The target is a DUF669 domain-containing protein from an unclassified Mesorhizobium, or possibly one domain of it: MGIIASDKGGTFELPPVGVFPAICVQVIDLGTQTNEYQGEVSTVRQIRLAWELTGDDRLGSGASFQMKNKEPFLVTEIVTLSLNERANLRRLLEGWRGRPFTEDELKGFDIVNLLGKPCLLDIAQKAKLNGGTKSYVQSIKRWPSGEEPKAPYNQLLQFSLEEGDYRPEVYEGLTSWLKEKIALSPQWKERNGMTVTATPKKASDDAPFDDEIPF

The starting design is a 92-residue minibinder: QLSEEDRKQIRELAERLERLLRSGDAKAAIEQLRKFMRAFERAMAGSDNQDEEDDGDNQESNFFIRLYARLLYGGASSLTEADQEFLRRFAQ

A model of the two together, with the target as the first chain:
Amino acid sequence: MGIIASDKGGTFELPPVGVFPAICVQVIDLGTQTNEYQGEVSTVRQIRLAWELTGDDRLGSGASFQMKNKEPFLVTEIVTLSLNERANLRRLLEGWRGRPFTEDELKGFDIVNLLGKPCLLDIAQKAKLNGGTKSYVQSIKRWPSGEEPKAPYNQLLQFSLEEGDYRPEVYEGLTSWLKEKIALSPQWKERNGMTVTATPKKASDDAPFDDEIPF
Amino acid sequence: QLSEEDRKQIRELAERLERLLRSGDAKAAIEQLRKFMRAFERAMAGSDNQDEEDDGDNQESNFFIRLYARLLYGGASSLTEADQEFLRRFAQ
Repeated sequence: MGIIASDKGGTFELPPVGVFPAICVQVIDLGTQTNEYQGEVSTVRQIRLAWELTGDDRLGSGASFQMKNKEPFLVTEIVTLSLNERANLRRLLEGWRGRPFTEDELKGFDIVNLLGKPCLLDIAQKAKLNGGTKSYVQSIKRWPSGEEPKAPYNQLLQFSLEEGDYRPEVYEGLTSWLKEKIALSPQWKERNGMTVTATPKKASDDAPFDDEIPF
Repeated sequence: QLSEEDRKQIRELAERLERLLRSGDAKAAIEQLRKFMRAFERAMAGSDNQDEEDDGDNQESNFFIRLYARLLYGGASSLTEADQEFLRRFAQ
């Protein structure tokens, strides 16, 4: 016995550095979140994207896409839901598309379209505030034409807080920390018949697009 | 690391979940899986060494989202042999 507990007690596995074939397997609406960055408080709509790695590093390091238990690594990012020219999401998606957004496309892009789509993820690592290391998606490259992507190991998962699209049974299947984060949002509170009492500490949202600083 | 009480509770929940999966009652299995997830998360919270930047977003925390999503969208038959073997380890 001791399957999960003993395995977790030994080693925490990070997604490796490299360029990996991947497929987007989660698109999770976090609602409007209050964040602090460099002393400045902002309120912005956020989403969580998750990619499953589907093959080894393309840069020749020999780094594996699988953990010791043979399950593929999952790599996640929380980004502001914005296609503003300075938005991290826009930068990542233009790399993934292999071309810039047109003016018409900037009027609206349905993030659900990412679900199930393959790409190449450029994974890097950075120091955490308390010490230690965190993997992150530095950039996304377009899936090479002529290659067949693998079927995902993970079940594709979408969660939306938009009226008519909200499914509480999906919410209930998320981890406790995700549920707690989502429950802070006014959108979640509205879907659940609660009084929305959270107001931004600062009134302006015109310019607080900086939760993901340009590289 | 799990206490003996936590291990017993988790084992009993896993056994009940396996029964429900075999019977094909996906709705009841989903409800049971939620109970299992909560018991497991509570047991692991006793480990305490929270990392502010991780926010619980590690590889092991996503296992239960995968199981739940498979069951929700594809029913009991959508669980892989690896998923079922994982559950069996908890149910002895």

The site on the target includes strand residues Arg48, Leu74 and Thr76, a loop around Tyr153 to Gln155, and the largely helical stretch from Glu169 to Trp177. The binder's fourth helix lies across it, flanked by contacts from its second and third. Structures and outcomes here are computed, not measured, so every statement about binding is a prediction drawn from a modelled interface. Substitutions always refer to the binder.

## Variant 1

What happens with p.Asp55Trp, p.Asn58Ile and p.Glu60Trp? The variant ranks about level with the starting design, which stays the running best. Binder position 55 leaves target Trp177 for Phe12, Leu14 and Pro15. The new Trp60 also lies against Phe12, while Ile58 finds no lasting partner. The binder shifts, losing hydrogen bonds to target Arg48, Leu74 and Thr76, which may cancel the gain in nonpolar contact.

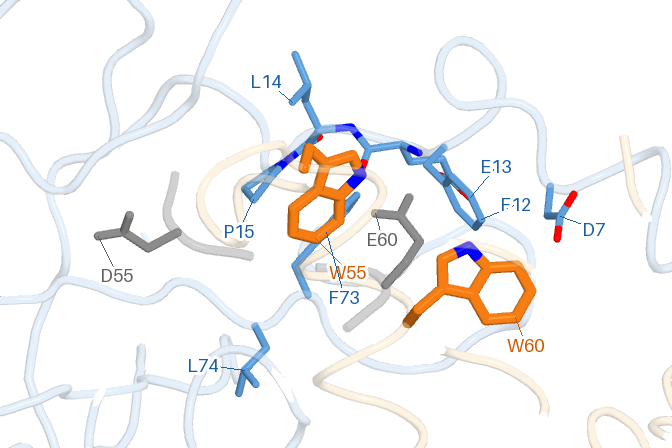
p.Asp55Trp and p.Glu60Trp near target Phe12, Leu14 and Pro15, with the old binder laid onto the new pose, old side chains gray, new ones orange and target residues blue. Throughout, dashed lines are the polar contacts of just the one model drawn; the text goes by what most predictions agree on, which may be fewer bonds.

## Variant 2

How do p.Gln59Asn, p.Glu60Asp and p.Arg89Asn fare? They are predicted to destabilize the complex severely, leaving no reliable placement for the binder. Binder Gln59 normally rests against target Met67 and Leu74 and hydrogen-bonds to the Leu74 backbone. Asparagine, one carbon shorter, may not reach. The other two positions only graze the target, making Gln59 a plausible but unproven cause.

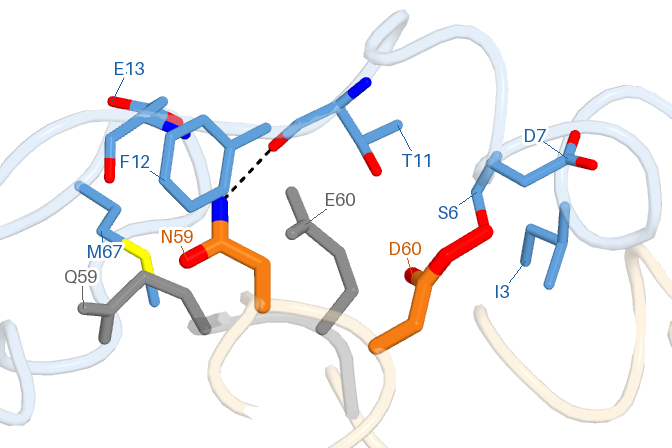
p.Gln59Asn and p.Glu60Asp, with target Phe12, Glu13 and Met67.

## Variant 3

What does p.Tyr73Glu do alone? The modelled interaction gets much weaker, and no dependable pose emerges. Binder Tyr73, on the fourth helix, covers target Gln155 and Leu157. A small, charged carboxylate is probably a poor replacement for that broad aromatic surface.

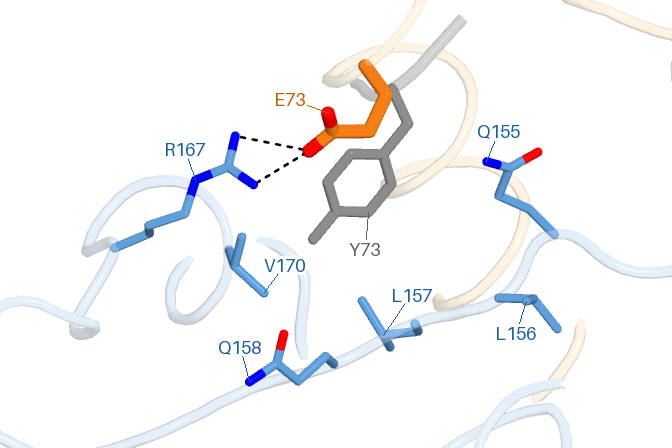
p.Tyr73Glu beside target Gln155, Leu157 and Arg167.

## Variant 4

What follows from p.Phe40Gln, p.Glu41Ala and p.Ile65Val? This variant is expected to be a far weaker binder, and its position on the target is uncertain. Alanine cannot make the hydrogen bonds that binder Glu41 forms with target Ser176, and valine trims a side chain that rests on target Thr175. Binder Phe40 has no consistent target contact but may support the fold. Their effects cannot be separated.

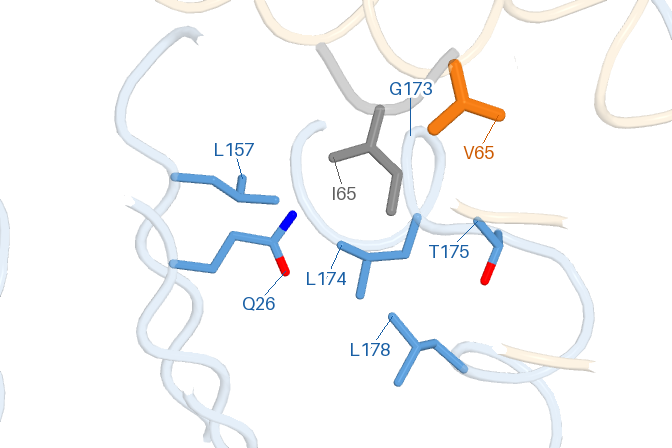
p.Ile65Val near target Gly173, Leu174 and Thr175.

## Variant 5

Where do p.Asp55Phe, p.Asp57Glu and p.Leu72Asp leave the design? It ranks far worse, without a trustworthy pose. Binder Leu72 lies against target Glu169 and Val170, so aspartate would put negative charge beside an acid and a nonpolar group. Lengthening binder Asp57 could upset its salt bridge to target Arg48, and replacing Asp55 alters the contact with target Trp177. Any of these may contribute.

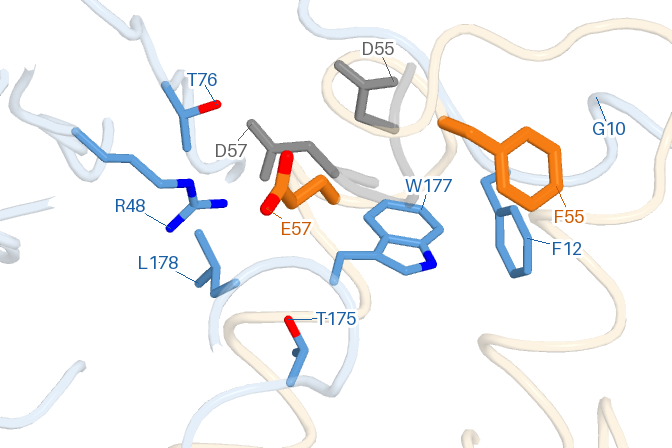
p.Asp57Glu and p.Asp55Phe, with target Arg48, Thr76 and Trp177.

## Variant 6

What is the effect of p.Phe86Thr? The modelled interface improves, and this becomes the running best. On the binder's fifth helix, Phe86 only brushes target Ile3, and threonine only brushes target Glu71. Hydrogen bonds to target Arg48, Leu74 and Thr76 actually disappear, so the contacts do not explain the gain.

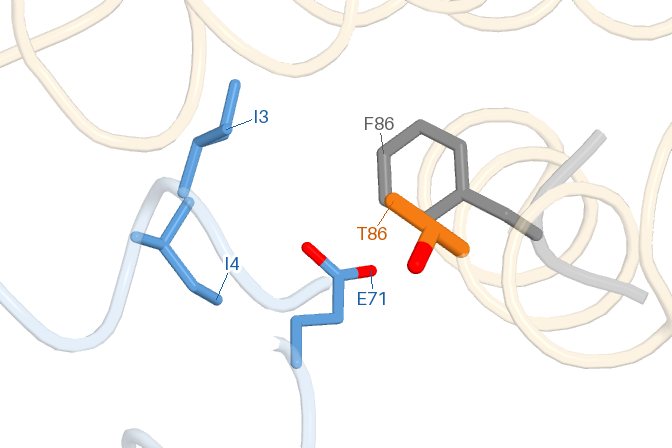
p.Phe86Thr with target Ile3, Ile4 and Glu71.

## Variant 7

How does the running best respond to p.Glu53Leu and p.Asn62Asp? The modelled interface deteriorates sharply, and the binder cannot be placed with confidence. Binder Glu53 hydrogen-bonds to target Lys134 through its backbone, which leucine could also do, though it is less suited to lysine-rich surroundings. Binder Asn62 sits against target Leu74, where a charge may be costly.

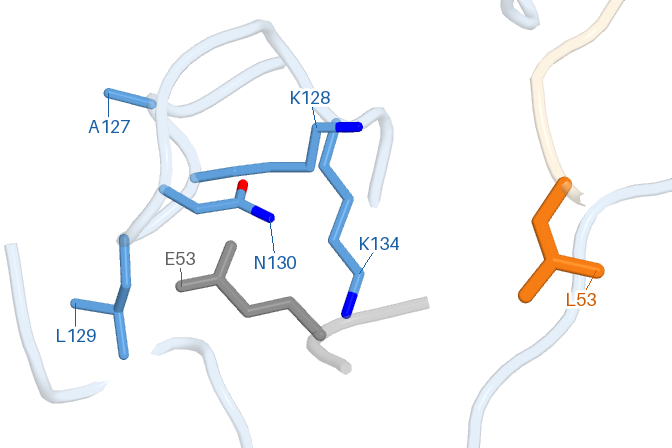
p.Glu53Leu laid onto the earlier design's pose, near target Lys128 and Lys134.

## Variant 8

What comes of p.Glu53Asp with p.Gly56Ala, both in the third helix? The modelled interaction gets weaker. Binder Asp53 forms a salt bridge to target Lys134 in place of the backbone hydrogen bond, and Ala56 leans on target Trp177, which glycine hardly touches. Binder Arg34, however, loses contact with target Glu172. The local gains look attractive, and the contacts give no clear reason for the decline.

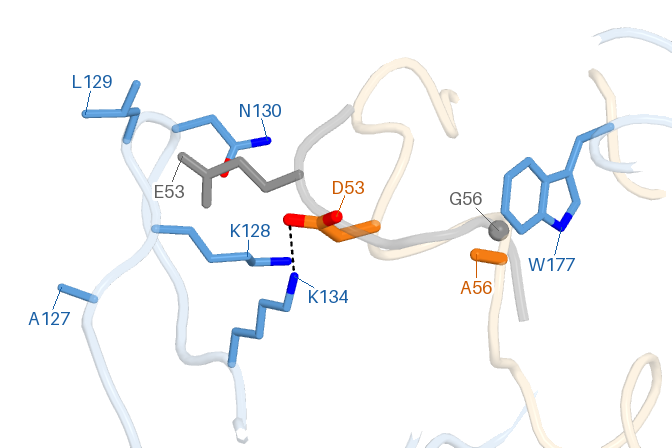
p.Glu53Asp and p.Gly56Ala, with target Lys134 and Trp177.

## Variant 9

What about p.Phe40Tyr and p.Leu72Val? The pair is predicted to destabilize the complex greatly, with no credible pose. In the running best, binder Phe40 touches target Ile3, and tyrosine adds a polar hydroxyl to that nonpolar contact. Valine at 72 is shorter than leucine and less comfortable in a helix, so it may fall short of target Glu169 and Val170.

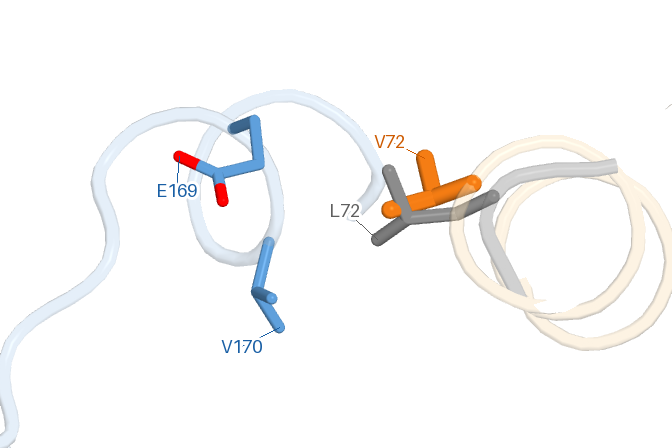
p.Leu72Val beside target Glu169 and Val170.

## Variant 10

How do p.Glu41Ile and p.Asn58Ser compare with the running best? They rank far worse, and the pose is unresolved. Binder Glu41, on the second helix, hydrogen-bonds to both the backbone and side chain of target Ser176, which isoleucine cannot do. Binder Asn58 only skims target Phe12, so losing Glu41 seems the likelier cause.

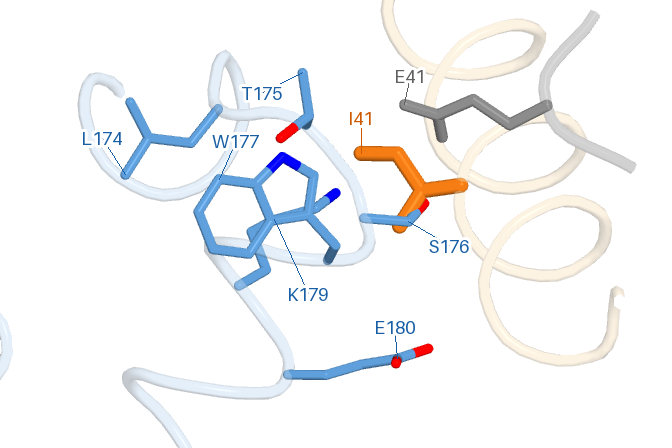
p.Glu41Ile laid onto the earlier design's pose, near target Thr175, Ser176 and Trp177.

## Variant 11

What results from p.Ile65Val, p.Ala82Asn and p.Asp83Gln? The variant is expected to be a stronger binder and takes over as the running best. Where alanine barely reaches target Tyr153, binder Asn82 hydrogen-bonds to target Glu71 and the backbone of target Asn69, and rests against Lys70. Binder position 65 moves from target Thr175 to Leu174, while 83 stays peripheral.

The binder shifts, recovering hydrogen bonds to target Thr76 and Leu74 but losing the one to Lys134. The new amide anchor is an appealing explanation, though it is not tested alone. Valine at 65, also present in variant 4, is evidently acceptable in this setting.

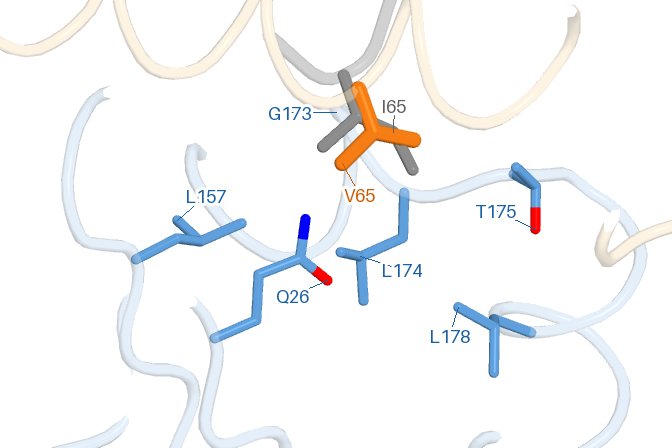
p.Ile65Val among target Leu157, Leu174 and Thr175.

## Variant 12

What do p.Ser61Gln and p.Asn62Tyr bring? The modelled interaction gets far weaker. Binder position 61 still scarcely meets target Thr175. Tyr62 keeps the contacts that asparagine makes with target Arg48 and Leu74, and adds Thr76. Yet the pose moves, and binder Asp57 loses its hydrogen bond to Thr76 while binder Ala69 parts from target Leu157. The ring may be too bulky for this spot.

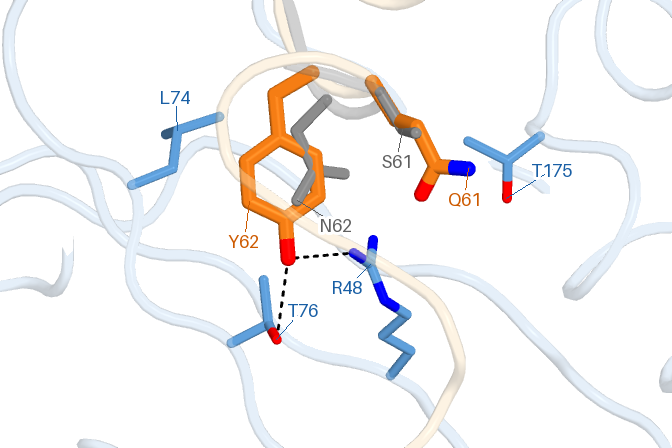
p.Asn62Tyr and p.Ser61Gln, with target Arg48, Leu74, Thr76 and Thr175.

## Variant 13

What changes with p.Arg66Gln and p.Ala69Asn in the fourth helix? They are predicted to stabilize the complex, giving a new running best. Binder Asn69 keeps alanine's contacts with target Gln155 and Leu157 and adds hydrogen bonds to the backbone of Gln155 and Leu156. An amide suits such exposed backbone because it can both donate and accept.

Binder Gln66 still touches target Asn154 but gives up arginine's hydrogen bond there and its contact with Leu74. A close approach of like charges, binder Arg38 and target Lys179, also disappears. The backbone bonds plausibly help, but neither substitution is isolated.

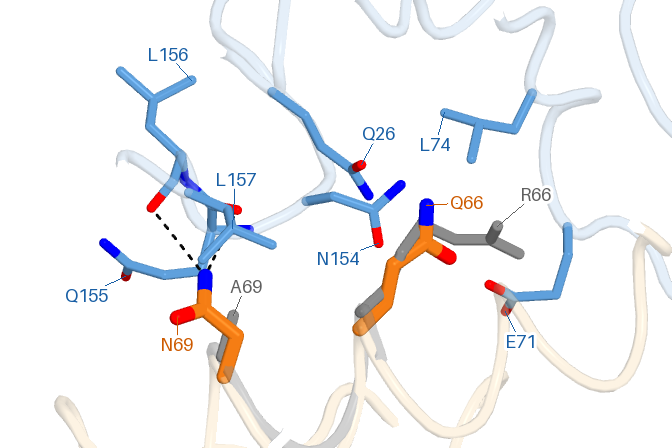
p.Arg66Gln and p.Ala69Asn along target Asn154, Gln155, Leu156 and Leu157.

## Variant 14

How does p.Tyr73Gln perform? It ranks far worse. In the running best, binder Tyr73 lies on target Gln155 and hydrogen-bonds to Arg167, whereas glutamine merely grazes Gln155 and Leu156. The binder shifts and loses hydrogen bonds to target Arg48 and Thr76. Since neutral glutamine and charged glutamate both fare badly, the common problem is probably the loss of tyrosine's ring and reach.

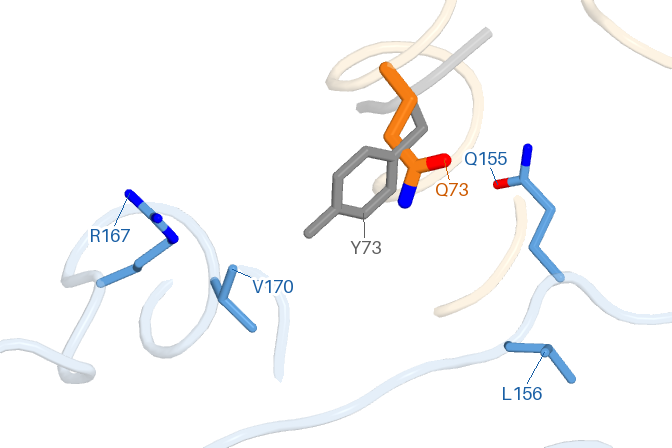
p.Tyr73Gln with target Gln155, Leu156 and Arg167.

## Variant 15

What does p.Gly56Ala do by itself? The modelled interface is essentially unchanged in quality, and the running best stands. Binder Ala56 rests on target Trp177 and hydrogen-bonds to it through the backbone, while binder Glu53 gains a salt bridge to target Lys181. These additions bring no net benefit. The result hints that p.Glu53Asp causes the decline in variant 8, although the background differs.

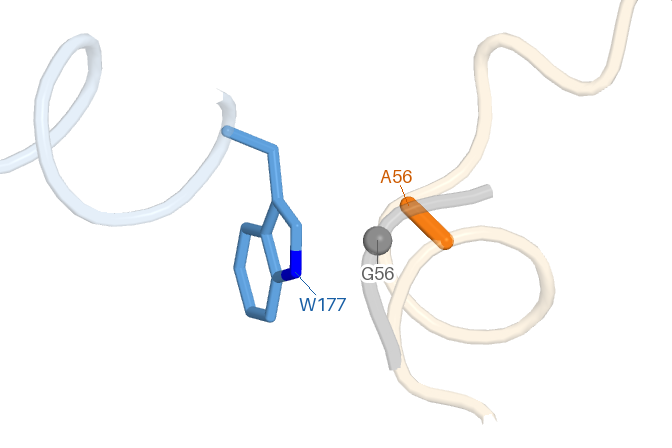
p.Gly56Ala next to target Trp177.

## Variant 16

What happens when p.Gly56Ala, p.Asn62Leu and p.Tyr73Gln are combined? A much weaker binder is expected, with no convincing pose. Alanine at 56 is neutral alone, and glutamine at 73 is damaging enough to account for a large drop. Leucine at 62 cannot keep asparagine's hydrogen bond to target Arg48, but its own cost is unknown.

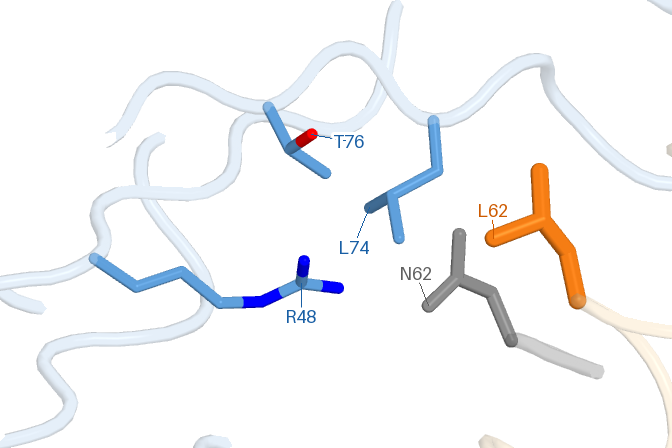
p.Asn62Leu laid onto the earlier design's pose, with target Arg48, Leu74 and Thr76.

## The design overall

The best design is variant 13, which carries p.Ile65Val, p.Arg66Gln, p.Ala69Asn, p.Ala82Asn, p.Asp83Gln and p.Phe86Thr. It ranks far better than the start, and its predicted interface is confident.

Its sequence is: QLSEEDRKQIRELAERLERLLRSGDAKAAIEQLRKFMRAFERAMAGSDNQDEEDDGDNQESNFFVQLYNRLLYGGASSLTENQQETLRRFAQ

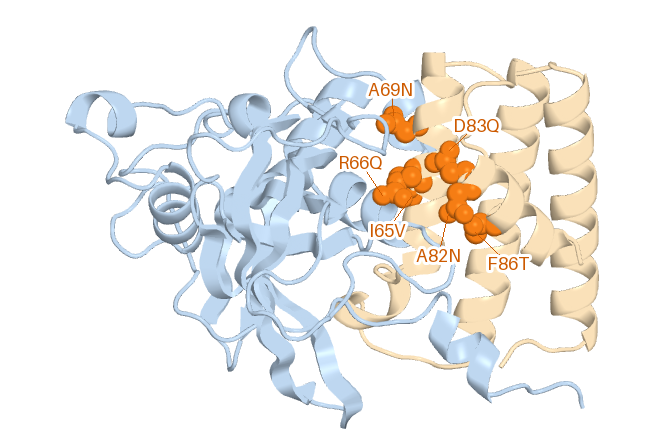
The whole final complex, with the target pale blue, the binder pale orange and side chains that differ from the start as orange spheres.

## What this target wants

The predictions favor a fourth helix that combines nonpolar contact with well-placed hydrogen bonds. The clearest case is tyrosine at binder position 73, facing target Gln155 and Arg167. Evidence from combined substitutions also favors leucine at 72 against target Glu169 and Val170, and a compact asparagine at 62 between target Arg48 and Leu74. Asparagines at binder positions 69 and 82 each accompany a predicted gain and bond to target loop backbone.

Around this core, the preferred models keep binder Glu41 on target Ser176, Asp57 paired with target Arg48, and Gln59 reaching the backbone of target Leu74. Threonine is favored over phenylalanine at binder position 86, for reasons that remain unclear.

The predictions argue against glutamate or glutamine at binder position 73 and, less directly, against shortening Leu72, making Glu41 nonpolar, or adding bulk or charge at 62. Extra contacts near target Phe12 or Trp177 bring no predicted advantage in these variants, so a new contact is best judged by what happens to the whole interface.